# Substitution analysis of a nanobody designed against a SnoaL-like protein

The target was a SnoaL-like domain-containing protein from Alphaproteobacteria.

Target sequence: MTMKIAQAVFALILMGTGTALADTKVLDRHGVTIKAGDLEGVMADYAPDAVVVTPPGAMSPTGVFAGKDVRKLFAILTNKENNPAVRTMETRYVKVNADTTIMHWVQHKGTPKQVSGHDVFVIRGGKILFQTVSIDPPKK

Starting nanobody, numbered sequentially rather than by an antibody scheme: EVQLVESGGGLVQAGGSLRLSCVASGIVLFLHIMAWYRQPPGNERDWVATIQFFSTRYADSVKGRFTVSRDNAKNTLYLQMNSLEPEDTATYYCWDEDYDIWGQGTLVTVSS

This is the structural model for those sequences.
């Protein structure tokens, strides 16, 4: 076990086992429903007042999706024709406190098209309240 | 159905500029790996530029002169071509790498 792996995998301080398990199941289901193109399944994981923040200018001018705009965002992201790389996505999770989990992701791993990033999720009561999407800059 | 339609080609004098457009339908360009290629008369298609999320890459022959970009609101890919040379004469194509789909092309002729 290296310190880097231990820090990434075991960056848990004092999490309740039930809470940690619930958060992991929500994010696992989120990954499954996204890859399946299941818009209603994705939206079931979001609180009614959830906010998703993406890079400005990418999917909208501000990058902020709130209210009905959250469904619009995921209608795009669950459509296989709009998001072909999602099928290649591999994820790992780091729980950083009771409500907050980081999902590190990579697409096209091991190829010249490889791209990575991370999402920060705030989850309460089994529902996502807040999410950010960050895309890593190109490696060079 | 995925379609790519190029426009903006034409005749331009050496040293001039042109901006090519590629309007996409059936996809969201930001989420796809998109490229510009060109085919000089009587030759093979040559890679020009690629855009993936916020990353851009260019062929050595066009670096510093050409810029690939997109307008996500219009779902349109652009190629800004400056300091054009007669060797840039070609039919220019946009390409969706993820689906291996090509546009019909737009002809650029650079006169000396």
């Amino acid at each position: 076990m290296t310190m880097k792996i231990a820090q990434a995998v075991f960056a848990l301080i004092l999490m309740g086992t039930g809470t940690a398990l619930a958060d992991t199941k929500v994010l696992d289901r989120h990954g499954v429903t996204i890859k399946a193109g299941d818009l209603e399944g994705v939206m079931a994981d979001y609180a009614p007042d959830a906010v998703v923040v993406t890079p400005p200018g990418a999917m909208s001018p501000t990058g902020v999706f709130a209210g009905k705009d959250v469904r619009k965002l995921f209608a795009i992201l669950t459509n296989k024709e709009n998001n072909p790389a999602v099928r290649t996505m591999e994820t790992r999770y780091v729980k950083v406190n009771a409500d907050t989990t980081i999902m590190h992701w990579v697409q096209h791993k091991g190829t010249p098209k490889q791209v990575s990033g991370h999402d920060v999720f705030v989850i309460r009561g089994g529902k996502i309240l807040f999410q950010t999407v960050s895309i890593d800059p190109p490696k060079k | 159905e995925v379609q790519l339609v190029e426009s903006g080609g034409g005749l331009v004098q050496a040293g001039g500029s042109l901006r090519l457009s590629c309007v996409a339908s059936g996809i969201v360009l930001f989420l796809h790996i998109m490229a510009w290629y060109r085919q000089p008369p009587g030759n093979e298609r040559d890679w020009v530029a690629t855009i993936q999320f916020f990353s851009t890459r260019y062929a050595d022959s066009v670096k510093g002169r050409f810029t690939v970009s997109r307008d996500n609101a219009k779902n349109t890919l652009y190629l800004q071509m400056n300091s054009l040379e007669p060797e840039d004469t070609a039919t220019y194509y946009c390409w969706d790498e993820d689906y291996d789909i090509w546009g019909q092309g737009t002809l650029v002729t650079v006169s000396s």

All structures and binding effects described here were computed, and none was measured.

(1) Phe54Ile replaced a CDR2 ring that rested on target Pro55. All told, the variant was predicted to bind more weakly than the starting design, which remained the template, meaning the best design so far. No reliable binding geometry emerged, but a flat ring may cover proline better than a branched chain does.

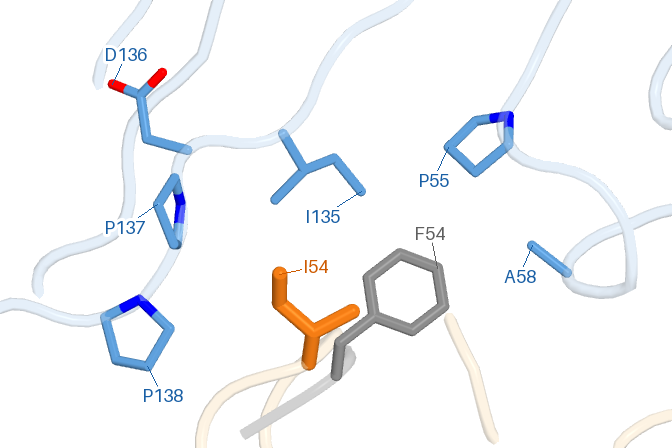
Phe54Ile near target Pro55, Ile135 and Pro138, with the old side chain in gray, the new one in orange and target residues in blue. Each close-up shows one of several predicted models, with close polar atoms joined by dashes; the description keeps to bonds found in a majority of the models.

(2) Leu31Val shortened a CDR1 side chain lying against target Met59, Leu77 and Asn82. Introducing it sharply lowered the predicted affinity, and the template was kept. The new contacts were uncertain, although valine, a carbon shorter, plausibly fell short of this largely nonpolar patch.

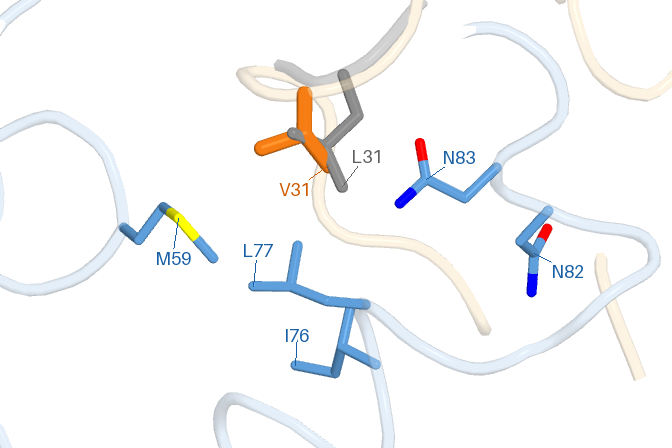
Leu31Val with target Met59, Leu77 and Asn82.

(3) Leu31Ile exchanged the same leucine, which touched target Met59, Leu77 and Asn82, for its isomer. Set against the template, the variant was a far weaker predicted binder and was discarded. It could not be placed with confidence. Since size and hydrophobicity were conserved, the position of the branch probably mattered.

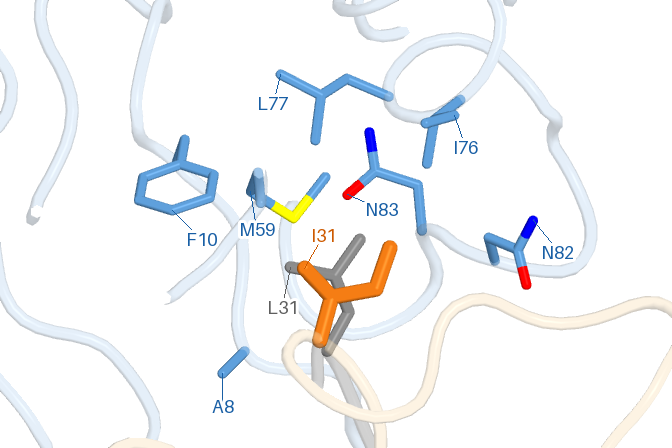
Leu31Ile with target Met59, Ile76, Leu77 and Asn82.

(4) Tyr99Leu replaced a CDR3 tyrosine that lay against target Glu81 and hydrogen-bonded to the backbone of target Lys80 and Glu81. With this substitution included, the nanobody was expected to outbind the template, and it became the new template. Leucine only grazed target Glu81, so the contacts did not explain the gain. The lost hydrogen bonds may have offered little advantage over bonds to water.

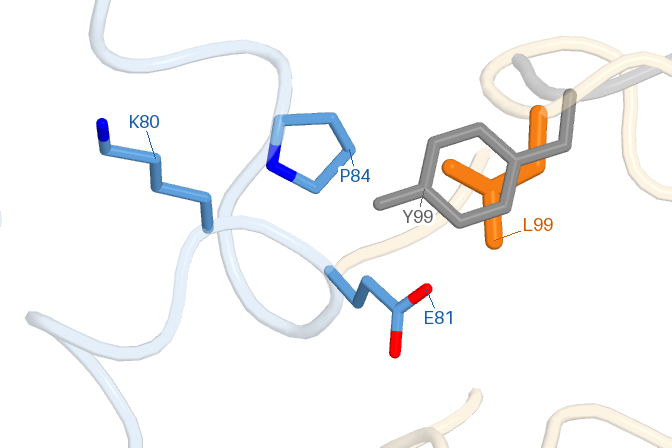
Tyr99Leu with target Lys80, Glu81 and Pro84.

(5) His32Pro removed a CDR1 histidine that hydrogen-bonded to the backbone of target Glu81 and touched target Asn82 and Pro84. The prediction was much weaker binding, and histidine was retained. No dependable pose was obtained. Proline cannot donate a hydrogen bond and may also have distorted the loop.

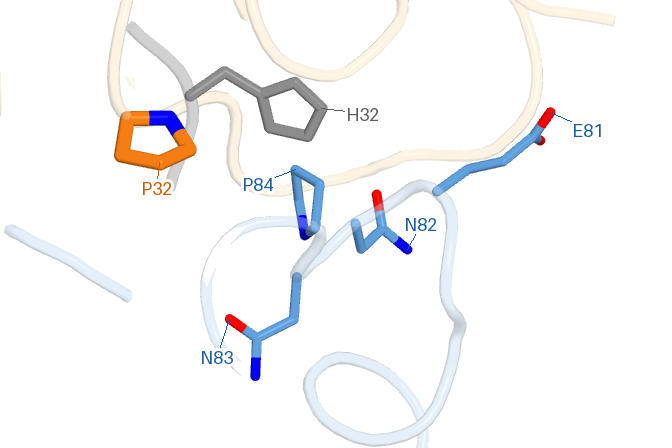
His32Pro laid onto the earlier design's pose, with target Glu81, Asn82 and Pro84.

(6) Phe53Gly deleted a CDR2 ring that covered target Val115 and Ile135. Overall, the variant was computed to bind far more weakly and was dropped. Glycine made no lasting contact; elsewhere, binder Glu97 gained packing against target Lys113, while binder Asn72 lost its packing against target Ala58. Uncovering the two hydrophobic target residues was the likely cost.

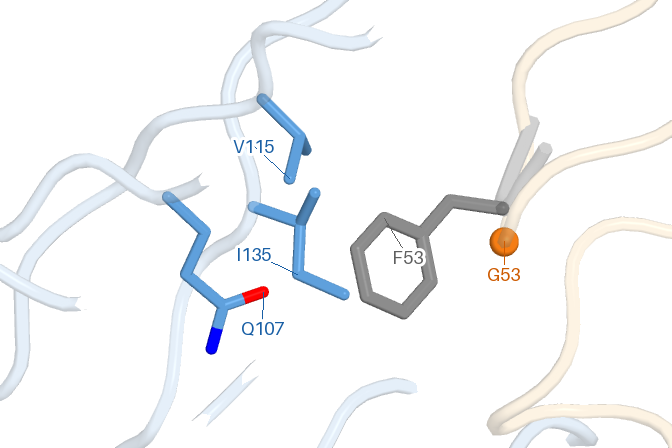
Phe53Gly with target Gln107, Val115 and Ile135.

(7) Phe30Pro replaced a CDR1 ring in contact with target Ala58 and Ile135. Its introduction greatly reduced the modelled affinity, leaving the template unchanged. The binding geometry was unresolved, but lost packing and a constrained backbone could both have contributed.

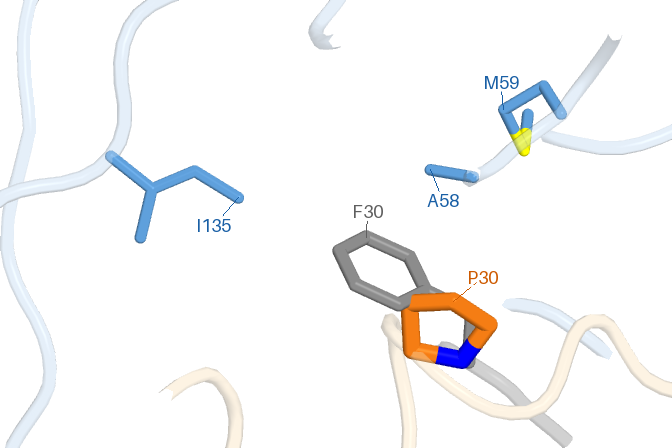
Phe30Pro with target Ala58, Met59 and Ile135.

(8) Asp98Met put a longer, uncharged side chain in place of a CDR3 aspartate that leaned on target Pro84. Compared with the template, the variant was a much weaker predicted binder and was set aside. It had no trustworthy pose, and the original contact hardly accounted for such a loss. Aspartate may have helped to shape the loop.

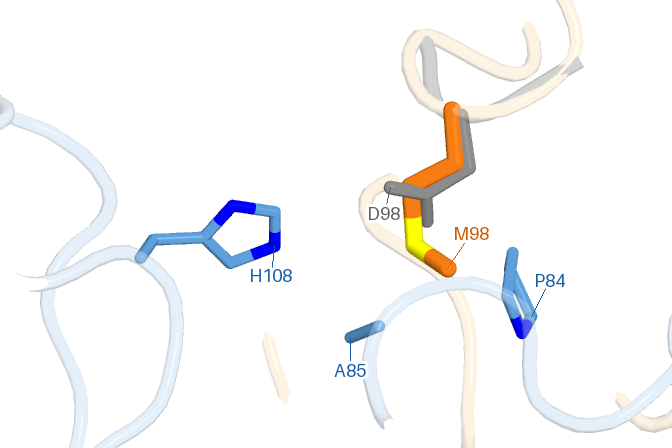
Asp98Met laid onto the earlier design's pose, with target Pro84, Ala85 and His108.

(9) Leu31Phe enlarged the CDR1 residue that met target Met59, Leu77 and Asn82. While carrying it, the nanobody was expected to fall far below the template, so leucine stayed. The ring reached target Met59 and Leu77 but no longer Asn82. Together with valine and isoleucine, this suggested a site that selects for leucine's shape beyond simple hydrophobicity.

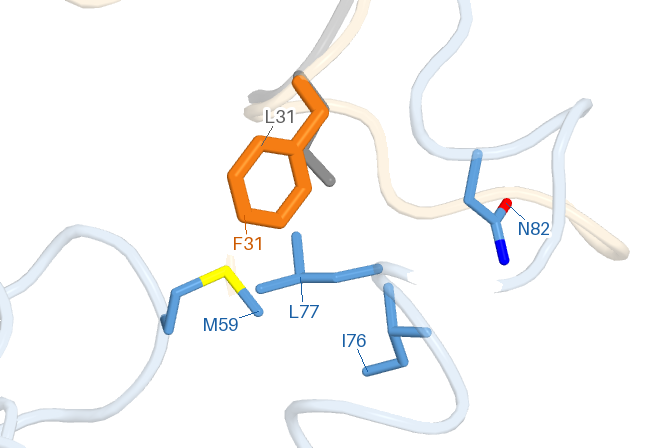
Leu31Phe with target Met59, Leu77 and Asn82.

(10) Phe30Tyr added a hydroxyl to the CDR1 ring lying on target Ala58 and Ile135. The computed verdict was weaker binding, and the template stood. Both contacts persisted and binder Glu97 gained packing against target Lys113, which left the loss unexplained. Possibly the hydroxyl gave up water without finding a partner.

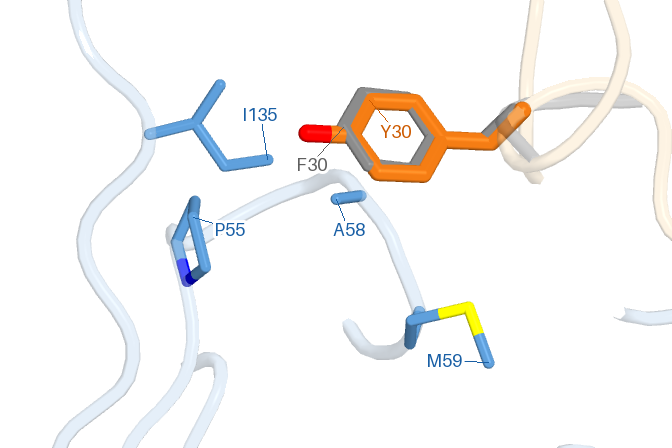
Phe30Tyr with target Pro55, Ala58 and Ile135.

(11) His32Tyr replaced the CDR1 histidine that bonded to the backbone of target Glu81 and rested on target Asn82 and Pro84. On balance, the variant was predicted to bind more weakly and was not adopted. Tyrosine kept those contacts, adding a hydrogen bond to the backbone of target Asn82 and packing against target Glu81, while binder Glu97 packed against target Lys113. The richer contacts did not explain the result, though accommodating the larger ring may have carried a cost.

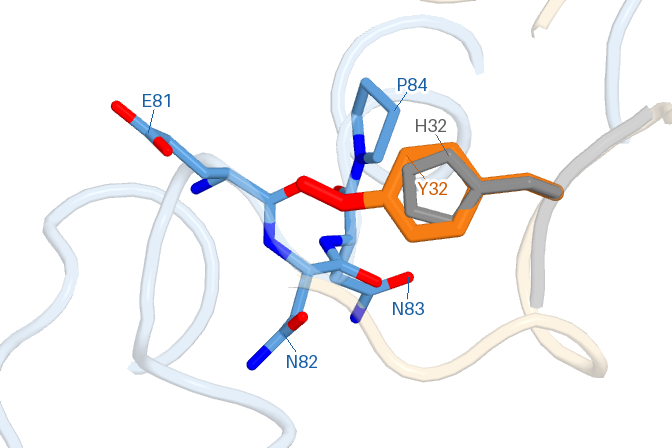
His32Tyr with target Glu81, Asn82 and Pro84.

(12) Phe53Tyr added a hydroxyl to the CDR2 ring lying on target Val115 and Ile135. Introducing it raised the predicted affinity, and this variant, which also carried Tyr99Leu, became the template. Tyrosine preserved both contacts, and it also touched and hydrogen-bonded to target Gln107. Unlike the hydroxyl at binder position 30, this one found a polar partner, which probably accounted for the gain.

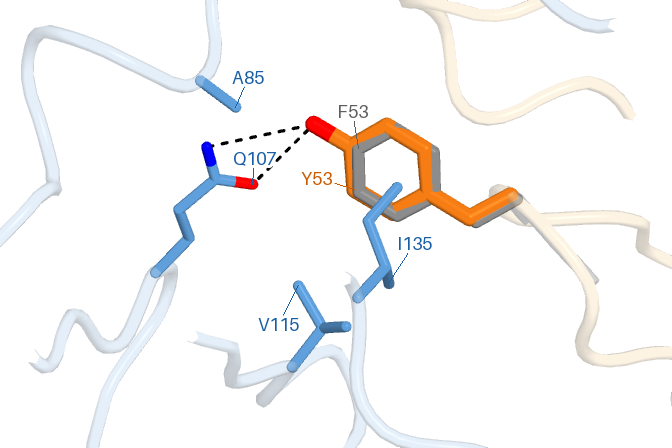
Phe53Tyr with target Gln107, Val115 and Ile135.

(13) Gln52Thr shortened a CDR2 residue that hydrogen-bonded to the backbone of target Lys113. Relative to the template, the variant was a far weaker binder in the prediction and was rejected. Its placement was uncertain, but threonine, although polar, probably lacked the reach to make that bond.

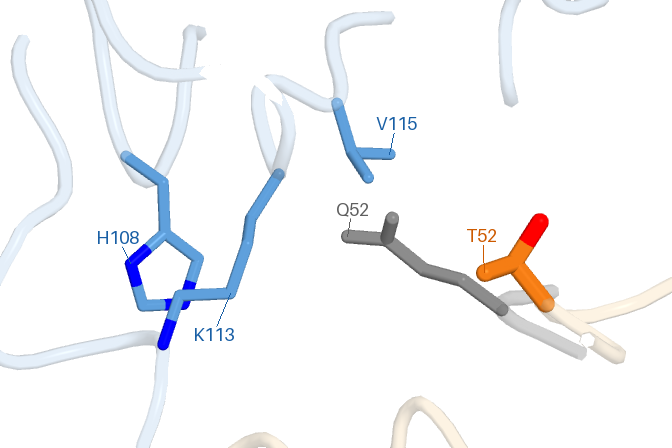
Gln52Thr with target His108, Lys113 and Val115.

(14) Phe30Pro was applied to the updated template, whose CDR1 ring still touched target Ala58 and Ile135. With proline present, the nanobody was expected to underperform the template by a wide margin, and phenylalanine was kept. Again no reliable pose emerged, suggesting that the gain in CDR2 could not offset this disruption of CDR1.

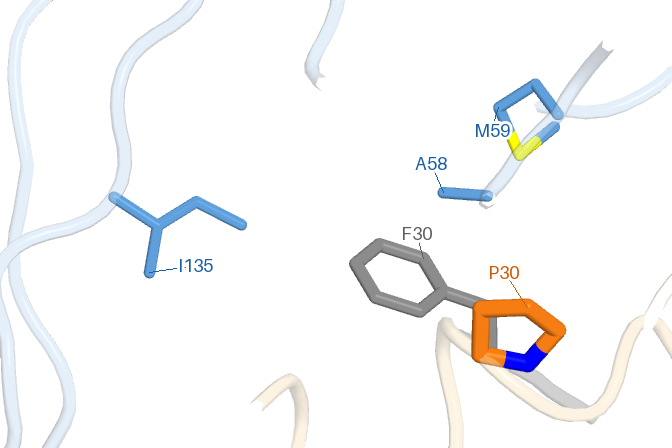
Phe30Pro with target Ala58, Met59 and Ile135.

(15) Ser55Thr added a methyl group to a CDR2 serine that sat against target Pro138. The prediction was essentially no difference, and the template kept serine. Threonine maintained the contact, and binder Ile33 newly touched target His108. The site apparently had room for the methyl group without rewarding it.

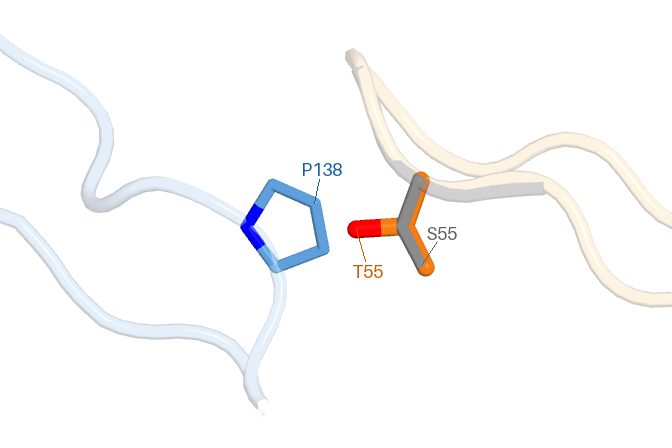
Ser55Thr with target Pro138.

(16) Tyr53Asn exchanged for a small amide the CDR2 tyrosine that packed against target Gln107, Val115 and Ile135 and hydrogen-bonded to the first of these. All told, the variant was modelled to bind far more weakly and was not carried forward. Asparagine merely brushed target Val115, although binder His32 gained a hydrogen bond to the backbone of target Asn82. As with glycine, loss of the ring was the likely cause.

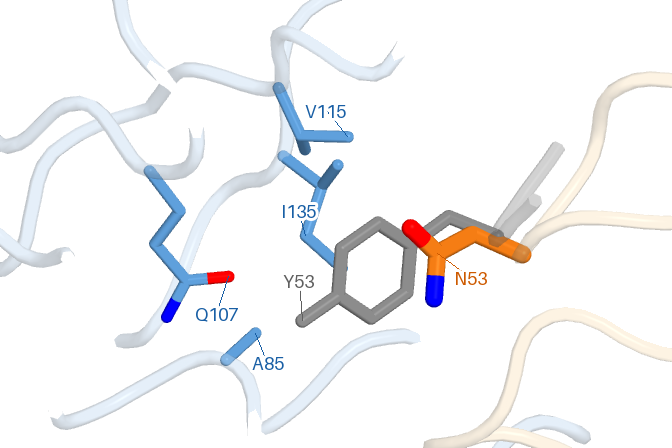
Tyr53Asn with target Gln107, Val115 and Ile135.

The best design overall combined Phe53Tyr and Tyr99Leu. It was predicted to bind far more strongly than the starting nanobody, and its interface was modelled with moderate confidence.

Final sequence: EVQLVESGGGLVQAGGSLRLSCVASGIVLFLHIMAWYRQPPGNERDWVATIQYFSTRYADSVKGRFTVSRDNAKNTLYLQMNSLEPEDTATYYCWDEDLDIWGQGTLVTVSS

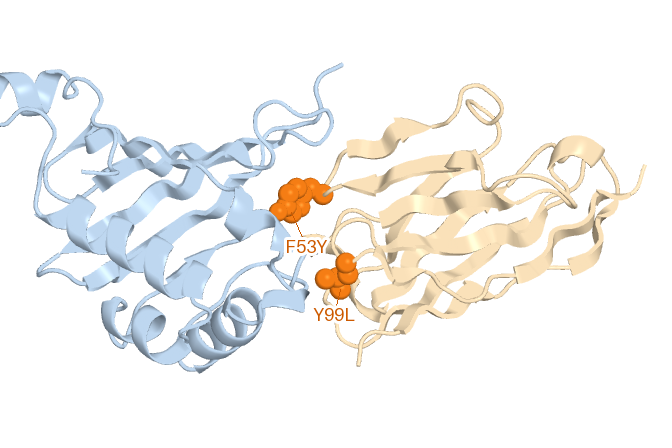
The final complex, with the target in pale blue, the binder in pale orange and the substituted side chains, Tyr53 and Leu99, as orange spheres.

Against this target, the predictions favored closely fitted nonpolar side chains in CDR1 and CDR2, supported by well-placed hydrogen bonds. In CDR1 they preferred an unmodified Phe30 ring on target Ala58 and Ile135, the shape of Leu31 against target Met59, Leu77 and Asn82, and the compact donor His32 at the backbone of target Glu81. In CDR2 they preferred the long amide of Gln52 at the backbone of target Lys113, aromatic Phe54 on target Pro55, and Tyr53, which covered target Val115 and Ile135 while bonding to target Gln107. Binder position 55 accepted serine or threonine.

In CDR3, aspartate was favored over methionine at position 98, and leucine over tyrosine at position 99. The salt bridge from binder Glu97 to target Lys113 persisted but was never probed, and the contacting binder residues Val28, Ile33 and Asn72 were likewise left unvaried. The predictions argued against proline at binder positions 30 and 32, removing the rings at 53 and 54, reshaping Leu31, shortening Gln52, and judging a substitution by its added contacts alone.